# Reading a minibinder's interface with a bacterial sorting domain

A lysine stood out at the binding site, a positive charge on a strand beside a patch of isoleucines, leucines and aromatic rings. It belonged to the target, a secretion system C-terminal sorting domain-containing protein from unclassified Bacteroidota, and a helical minibinder of 65 residues lay against it. All structures and binding effects described here were predicted by computation, and none was measured.

Target sequence: MFPETSSQPCLYQNYPNPFYYSTKISYSFNEPGFVTLNIYDLQGRKIKSLVNEFQKAGTFSVIVGGSELTTGIYFYKMEVGNEYMDVKKLILLR

Starting binder sequence: MKRDEFKSKEEVIRELEILAEKIEKYNPRIGKFAREQIRKARNGSFPTLLFLWDALEDILEELER

Here is the predicted structure of the unmutated complex.
């Protein structure tokens, strides 16, 4: 029987999405690491830096207000260490 | 159409335009927004167009609720 080392970083889809006023982006990881979480437009330009720091293991969230962006379709990307990356869509219909 | 069935950017763009028409029937402002997103993404990469397709599907689903 192999030991279960099943926990790995997870970037969750924001809720609500689409959003009109505000949304919450959540993520988790099971080992301490340096986390970046950024919002990009569809051309790949960084619009906003949400997280850029070392964090202990756990579950975290960040609130994004609709007034911080123009109406549009974006993506947000999380990186943890040099090993984990994931991307999710972010849809503001304000 | 399913995400893994697309064979080209042209197929994705065609489906995006169909989605935008459906969206516009529910809400003209959001339909106009969708068409503008297609215009901006038209010369983008295949993954970017698929990402937009997923987003317009989500928008249509929201409007249908």
């Amino acid at each position: 029987m192999f030991p279960e080392t099943s926990s790995q970083p997870c970037l969750y889809q924001n809720y609500p999405n689409p959003f009109y006023y505000s949304t919450k982006i959540s993520y988790s990881f099971n080992e301490p690491g340096f986390v970046t979480l950024n919002i990009y437009d569809l051309q790949g330009r960084k619009i906003k830096s949400l997280v850029n720091e070392f964090q202990k293991a756990g579950t975290f969230s960040v609130i994004v207000g609709g007034s911080e962006l123009t109406t549009g379709i974006y993506f947000y990307k999380m990186e943890v260490g040099n090993e984990y990356m994931d991307v999710k869509k972010l849809i503001l219909l304000r | 159409m399913k995400r893994d069935e697309f064979k080209s950017k042209e197929e994705v763009i065609r489906e995006l335009e169909i989605l935008a028409e459906k969206i516009e029937k529910y809400n003209p402002r959001i339909g106009k927004f969708a068409r503008e997103q297609i215009r901006k993404a038209r010369n983008g990469s295949f993954p970017t167009l698929l990402f937009l397709w997923d987003a317009l599907e989500d928008i249509l689903e929201e409007l249908e609720r």

The binder's helix 3 ran across the target's strands, meeting that lysine, K89, along with I73 and I91. Helix 2 lay alongside, against target T71 to I73, L93 and R94. Each trial made one or more replacements in the best design so far, called the current lead, and was compared with it.

## Helix 2 and the target's C-terminus

Trial 1 made the replacement R29F in helix 2, where the binder's arginine hydrogen-bonded to the backbone of target R94. The modelled interaction got much weaker, and the variant could not be placed on the target with confidence. A phenyl ring cannot donate that hydrogen bond, which may have been part of the cause.

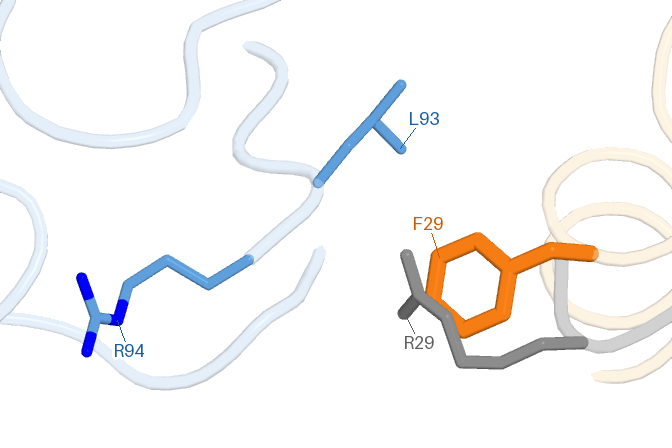
R29F is shown near target L93 and R94, with the old side chain gray, the new one orange and the target's residues blue. Here and below, any dashes link polar atoms that lie close in one sampled model; the description keeps to bonds found in a majority of the models.

Trial 2, R29E/E62F, changed the same arginine together with a helix 3 glutamate that rested on target P18. The pair weakened the modelled interaction. Binder E29 found no lasting partner, while F62 reached target P18, Y20 and L93. Losing the arginine's hydrogen bond may have outweighed the ring's added contact, although the two effects were not separated.

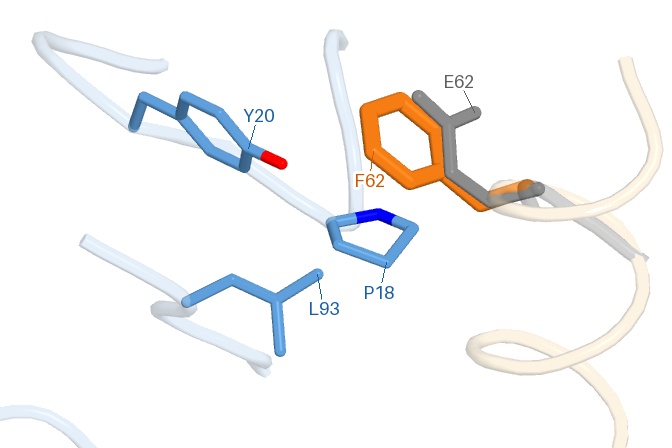
E62F is shown with target P18, Y20 and L93.

## Helix 3 across the strands

In trial 3, A55K/I59Y replaced a binder alanine lying against target I73 and I91, and an isoleucine touching I91 and L93. The modelled interaction became far weaker. No reliable arrangement of the complex emerged, plausibly because both replacements brought bulk and polar groups into a close nonpolar contact.

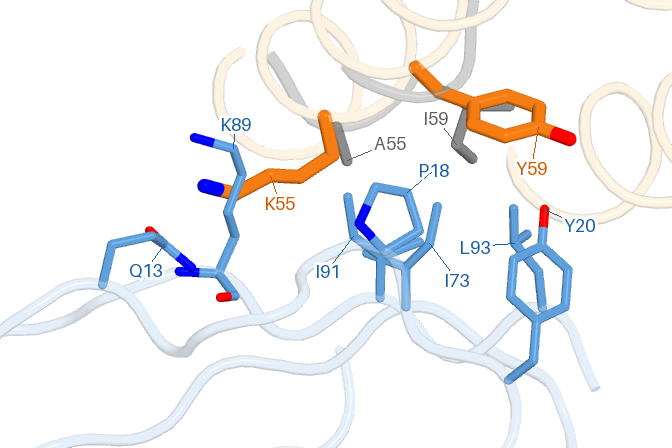
A55K/I59Y is shown with target residues including I73, K89, I91 and L93.

Trial 4 was F51M/L56G. The binder's F51 ring sat among target L42, Y74, F75, K88 and K89, whereas L56 only grazed I73. A weaker modelled interaction followed. M51 kept only the contact with target F75, and G56 had no stable contact. Lost ring packing could explain this, as could glycine's tendency to loosen a helix.

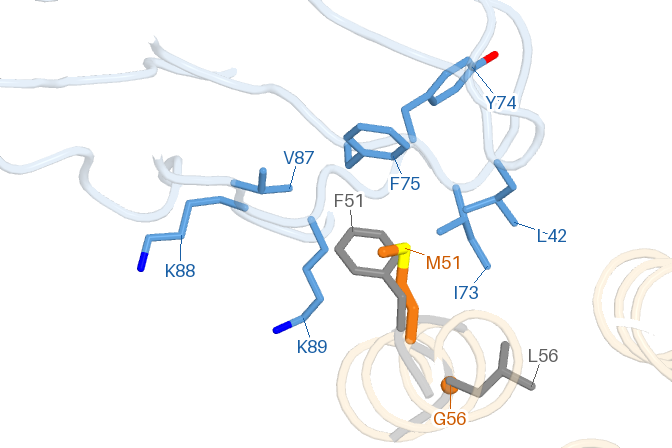
F51M/L56G is shown with target residues including L42, I73, Y74, F75 and K89.

Trial 5 tested A55V alone, at the binder alanine facing target I73 and I91. The modelled interaction weakened sharply, leaving no trustworthy placement of the binder. Valine is nonpolar and only modestly larger, so the likely problem was lack of room, perhaps compounded by its poorer fit to a helical backbone.

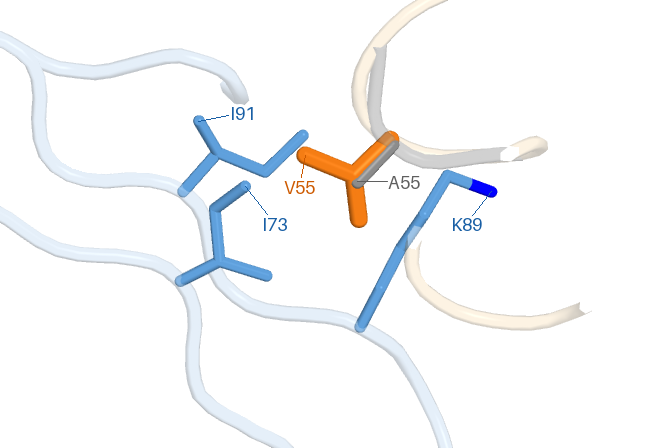
A55V is shown with target I73, K89 and I91.

D54A/A55Y, in trial 6, changed that alanine again, along with the neighboring aspartate that leaned on target K89. This made the modelled interaction much weaker, and the binder's position became uncertain. Crowding by tyrosine would agree with the valine result, though removing the aspartate may also have mattered.

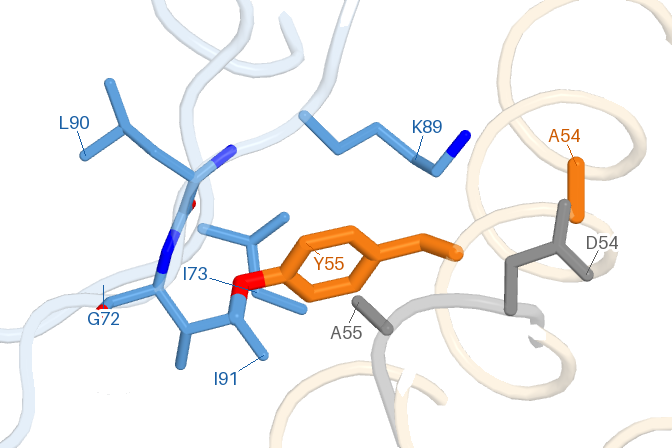
D54A/A55Y is shown with target G72, I73, K89, L90 and I91.

## Around target L93 and I73

Trial 7 introduced I30L at a helix 2 residue that touched target L93. The modelled interaction stayed about the same, so the starting design remained the current lead. Leucine still met L93. Elsewhere, binder Q37 gained contact with target G72 and I73, including a backbone hydrogen bond to I73, while binder F51 lost target L42 and K89, and binder I59 lost L93. These shifts may have cancelled out.

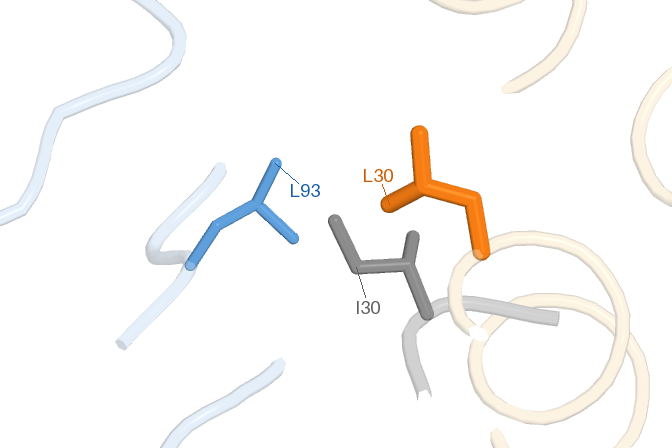
I30L is shown beside target L93.

Trial 8 made L56F in helix 3, where the leucine just brushed target I73. The modelled interaction got stronger, and this variant became the current lead. The phenylalanine settled against I73. Covering more of that nonpolar side chain may have helped, although so small a contact change did not establish the cause.

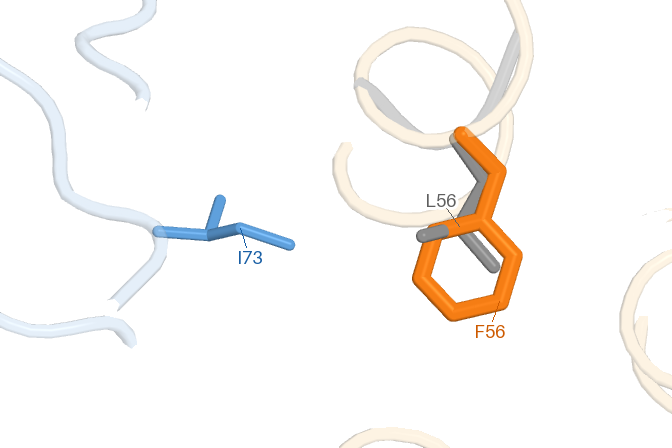
L56F is shown beside target I73.

## The rim of the site

Trial 9 combined E57Q/E62F. Binder E57 had no regular partner on the target, and E62 lay against target P18. Together the replacements strengthened the modelled interaction, and both were carried forward with L56F.

Q57 also stayed clear of the target, while F62 spread over P18, Y20 and L93. An aromatic ring suits such a surface of proline, tyrosine and leucine, making it a plausible source of the gain, but the removal of charge at position 57 could have contributed. The same ring contacts had appeared in trial 2, suggesting that R29E had been the liability there.

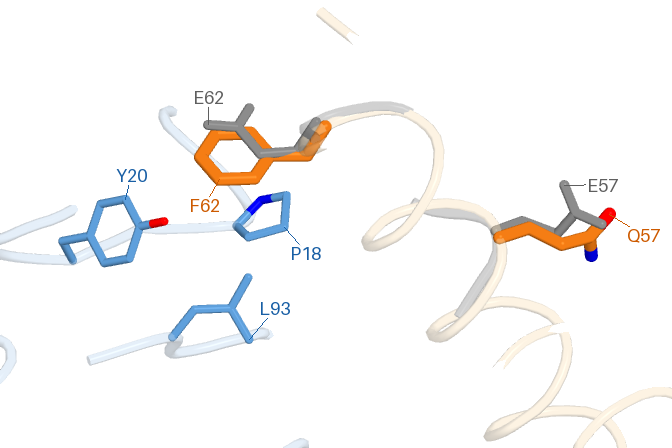
E57Q/E62F is shown with target P18, Y20 and L93.

In trial 10, D54L replaced an aspartate that in the current lead made only glancing contact with target K89. The modelled interaction was essentially unchanged, and the replacement was not kept. Leucine did lie against K89, whose side chain offers a stretch of hydrocarbon, but that contact apparently added little.

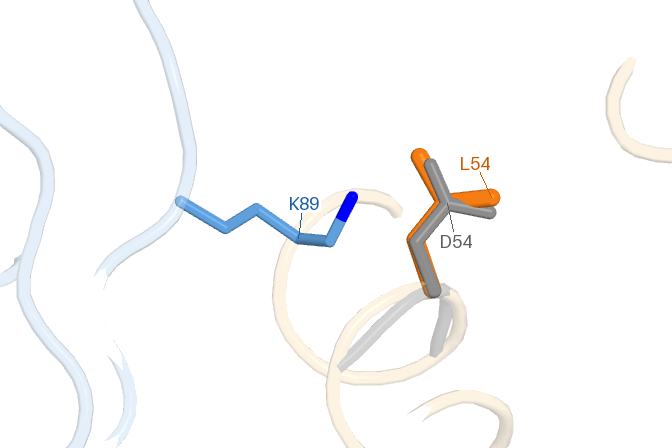
D54L is shown beside target K89.

Trial 11 brought I30V/Q37Y to helix 2, where I30 touched target L93 and Q37 skimmed I73. The modelled interaction held about level, leaving the current lead in place. Y37 met target L42, G72 and I73 and hydrogen-bonded to the I73 backbone. However, the shorter V30 scarcely reached L93, and binder F51 lost a contact it had been making with I73, so the gains and losses may have balanced.

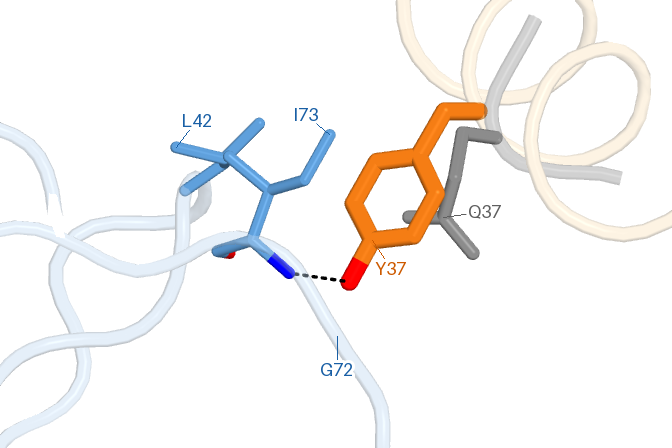
Q37Y is shown with target L42, G72 and I73.

## Along the length of helix 3

Trial 12 was D58N/F62K. Binder D58 formed a salt bridge with target K89 and touched I91, while F62 covered P18, Y20 and L93. The modelled interaction got weaker.

The neutral N58 touched P18 and I91 but lost the bridge. K62 retained P18 and Y20 and hydrogen-bonded to the P18 backbone, yet no longer reached L93. Binder D54 took up a salt bridge with K89, and F51 lost target Y74. The new polar contacts seemingly did not repay the losses, though neither replacement could be blamed alone.

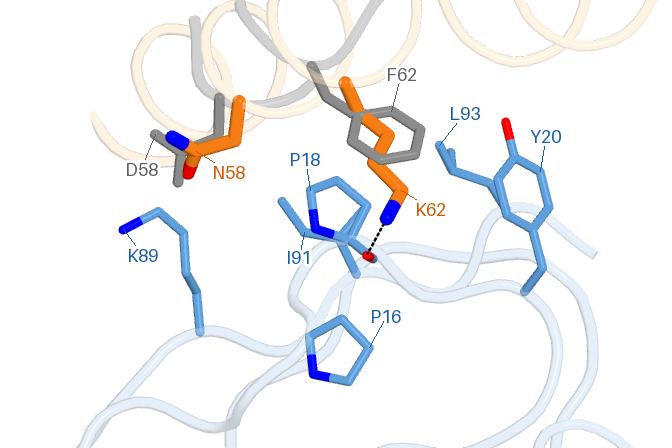
D58N/F62K is shown with target residues including P18, Y20, K89, I91 and L93.

Trial 13 placed P47E early in helix 3, where the proline had no persistent contact with the target. No appreciable change in the modelled interaction resulted, and the proline was retained. Glutamate found no partner either, consistent with a position outside the interface.

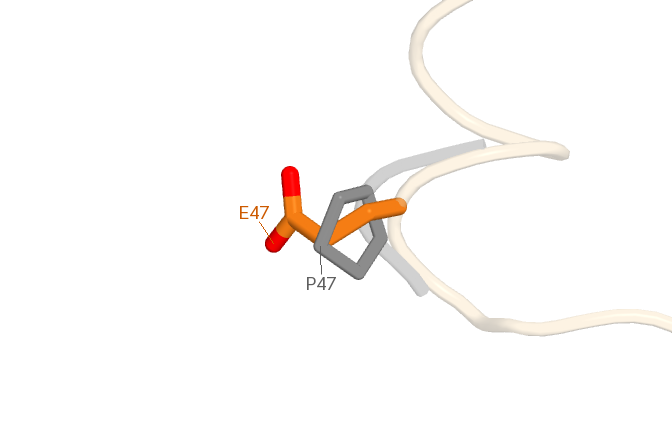
P47E is shown with no target residue near enough to be drawn.

Trial 14 made I59M at the binder isoleucine resting on target I91 and L93. The modelled interaction came out weaker. Methionine touched the same residues, so the contacts did not explain the difference; possibly the more rigid, branched isoleucine fitted them better.

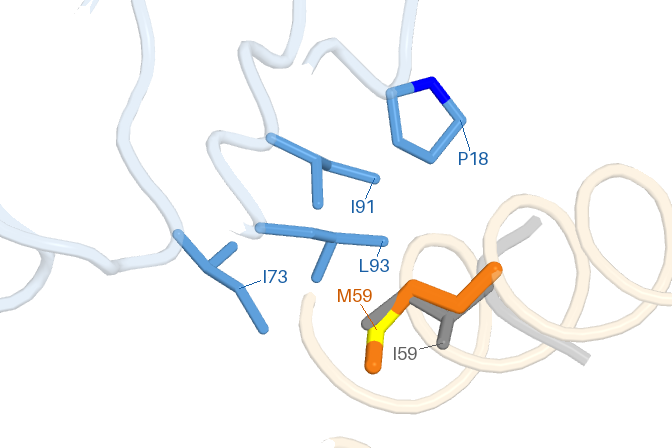
I59M is shown with target P18, I73, I91 and L93.

With D58W, trial 15 replaced only the aspartate that paired with target K89 and touched I91. This weakened the modelled interaction. Tryptophan extended over target Q13, N17, P18, K89 and I91, and binder D54 again formed a bridge to K89. As in trial 12, a bridge from position 54 seemed an inadequate substitute for one from 58, even with a broader contact surface.

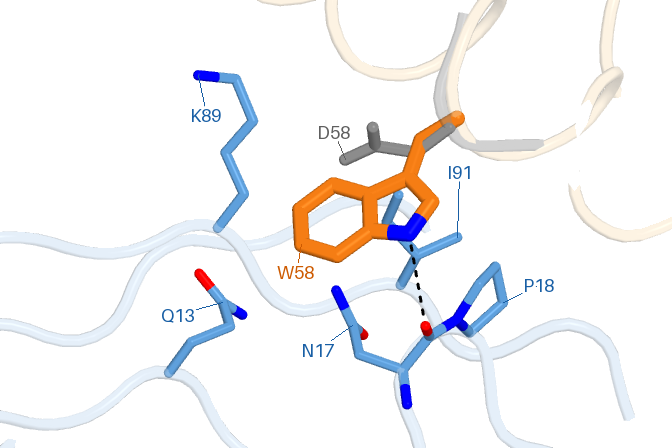
D58W is shown with target Q13, N17, P18, K89 and I91.

Trial 16 joined F51M/A55E. In the current lead, F51 contacted target L42, I73, Y74, F75 and K89, and A55 faced I73 and I91. A far weaker modelled interaction resulted, with no dependable structure for the complex. Methionine at 51 had still allowed a defined complex in trial 4, so forcing a larger, charged glutamate against the isoleucines was probably the greater problem.

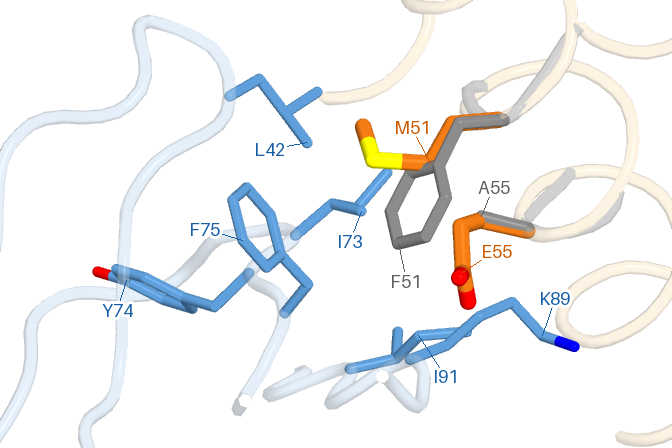
F51M/A55E is shown with target L42, I73, Y74, F75, K89 and I91.

## The stretch from target T71 to I73

Trial 17 tried F56I, exchanging the binder ring that lay against target I73. The modelled interaction remained much as before, and F56 stayed in the current lead. Isoleucine made only faint contact with I73, and binder F51 lost its own contact there. Because this cost so little, closer packing on I73 could not fully explain phenylalanine's earlier advantage over leucine.

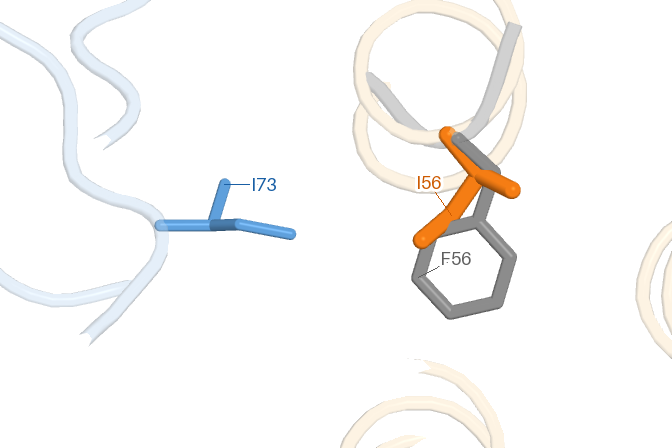
F56I is shown beside target I73.

In trial 18, F33M replaced the helix 2 ring that covered target T71, G72 and I73. The modelled interaction grew stronger, and the variant became the current lead. Methionine kept those partners, while binder Q37 and I59 both gained contact with I73. A slimmer, more flexible side chain may have let its neighbors settle closer around that isoleucine.

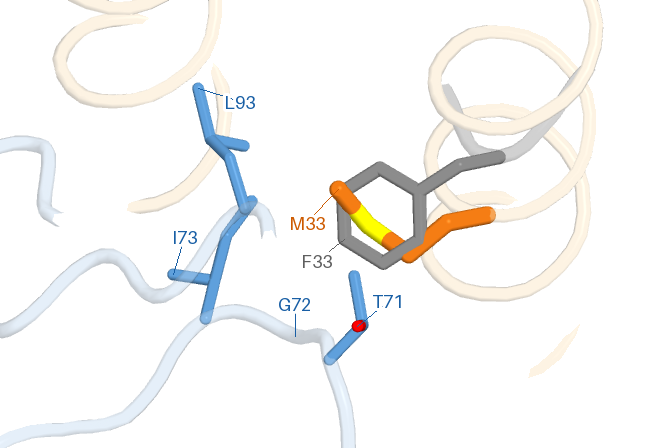
F33M is shown with target T71, G72, I73 and L93.

Trial 19 made Q37F at the binder glutamine that now rested on target I73. The modelled interaction was about as strong as before, so the glutamine was kept. F37 reached target L42, G72 and I73, but binder M33 lost I73, suggesting that these neighbors, a helical turn apart, competed for the same surface.

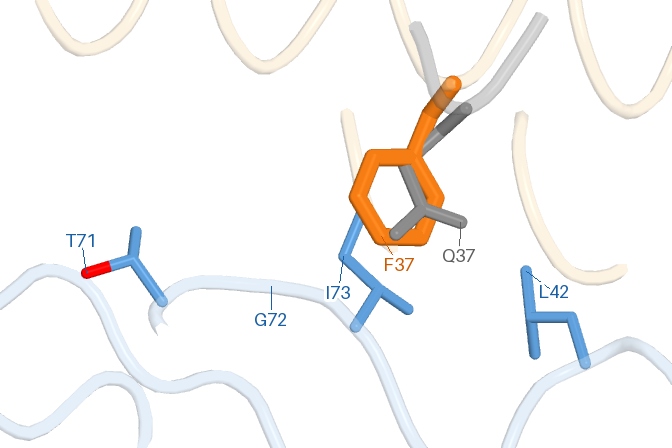
Q37F is shown with target L42, T71, G72 and I73.

## The interface as a whole

The best design overall came from trial 18 and carried F33M/L56F/E57Q/E62F. Its modelled interaction was much stronger than that of the starting design, and its interface was predicted with confidence.

Final binder sequence: MKRDEFKSKEEVIRELEILAEKIEKYNPRIGKMAREQIRKARNGSFPTLLFLWDAFQDILEFLER

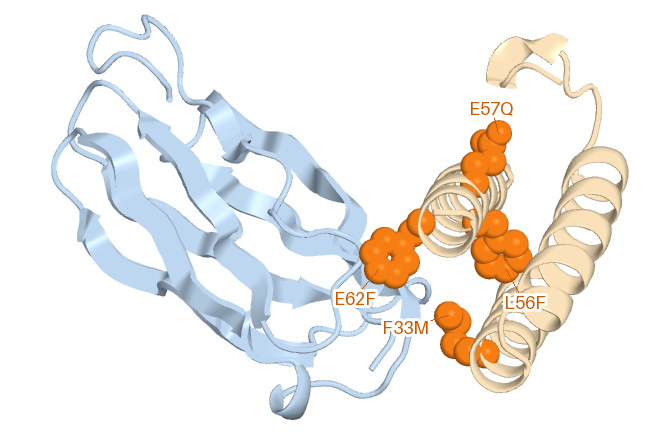
The final complex is shown with the target in pale blue, the binder in pale orange and the side chains of F33M/L56F/E57Q/E62F as orange spheres.

The predictions favored a close nonpolar fit over target I73, I91 and L93. Their clearest preference was for alanine at binder position 55, since every variant with something larger there fared far worse. Around it, they favored isoleucine over methionine at 59, methionine over phenylalanine at 33, and phenylalanine at 56, where isoleucine did about as well. Rings at binder 51, against target L42, Y74 and F75, and at 62, against target P18, Y20 and L93, also appeared useful, though that evidence came only from paired replacements.

Among the binder's polar residues, the predictions favored aspartate at 58, opposite target K89. They also supported keeping arginine at 29, even though its starting hydrogen bond was not among the final contacts. Binder positions 30, 37, 47 and 54 each tolerated some change without benefit. The changes to avoid, by these predictions, were added bulk or charge at 55, loss of the acid at 58, and a ring in place of the arginine at 29.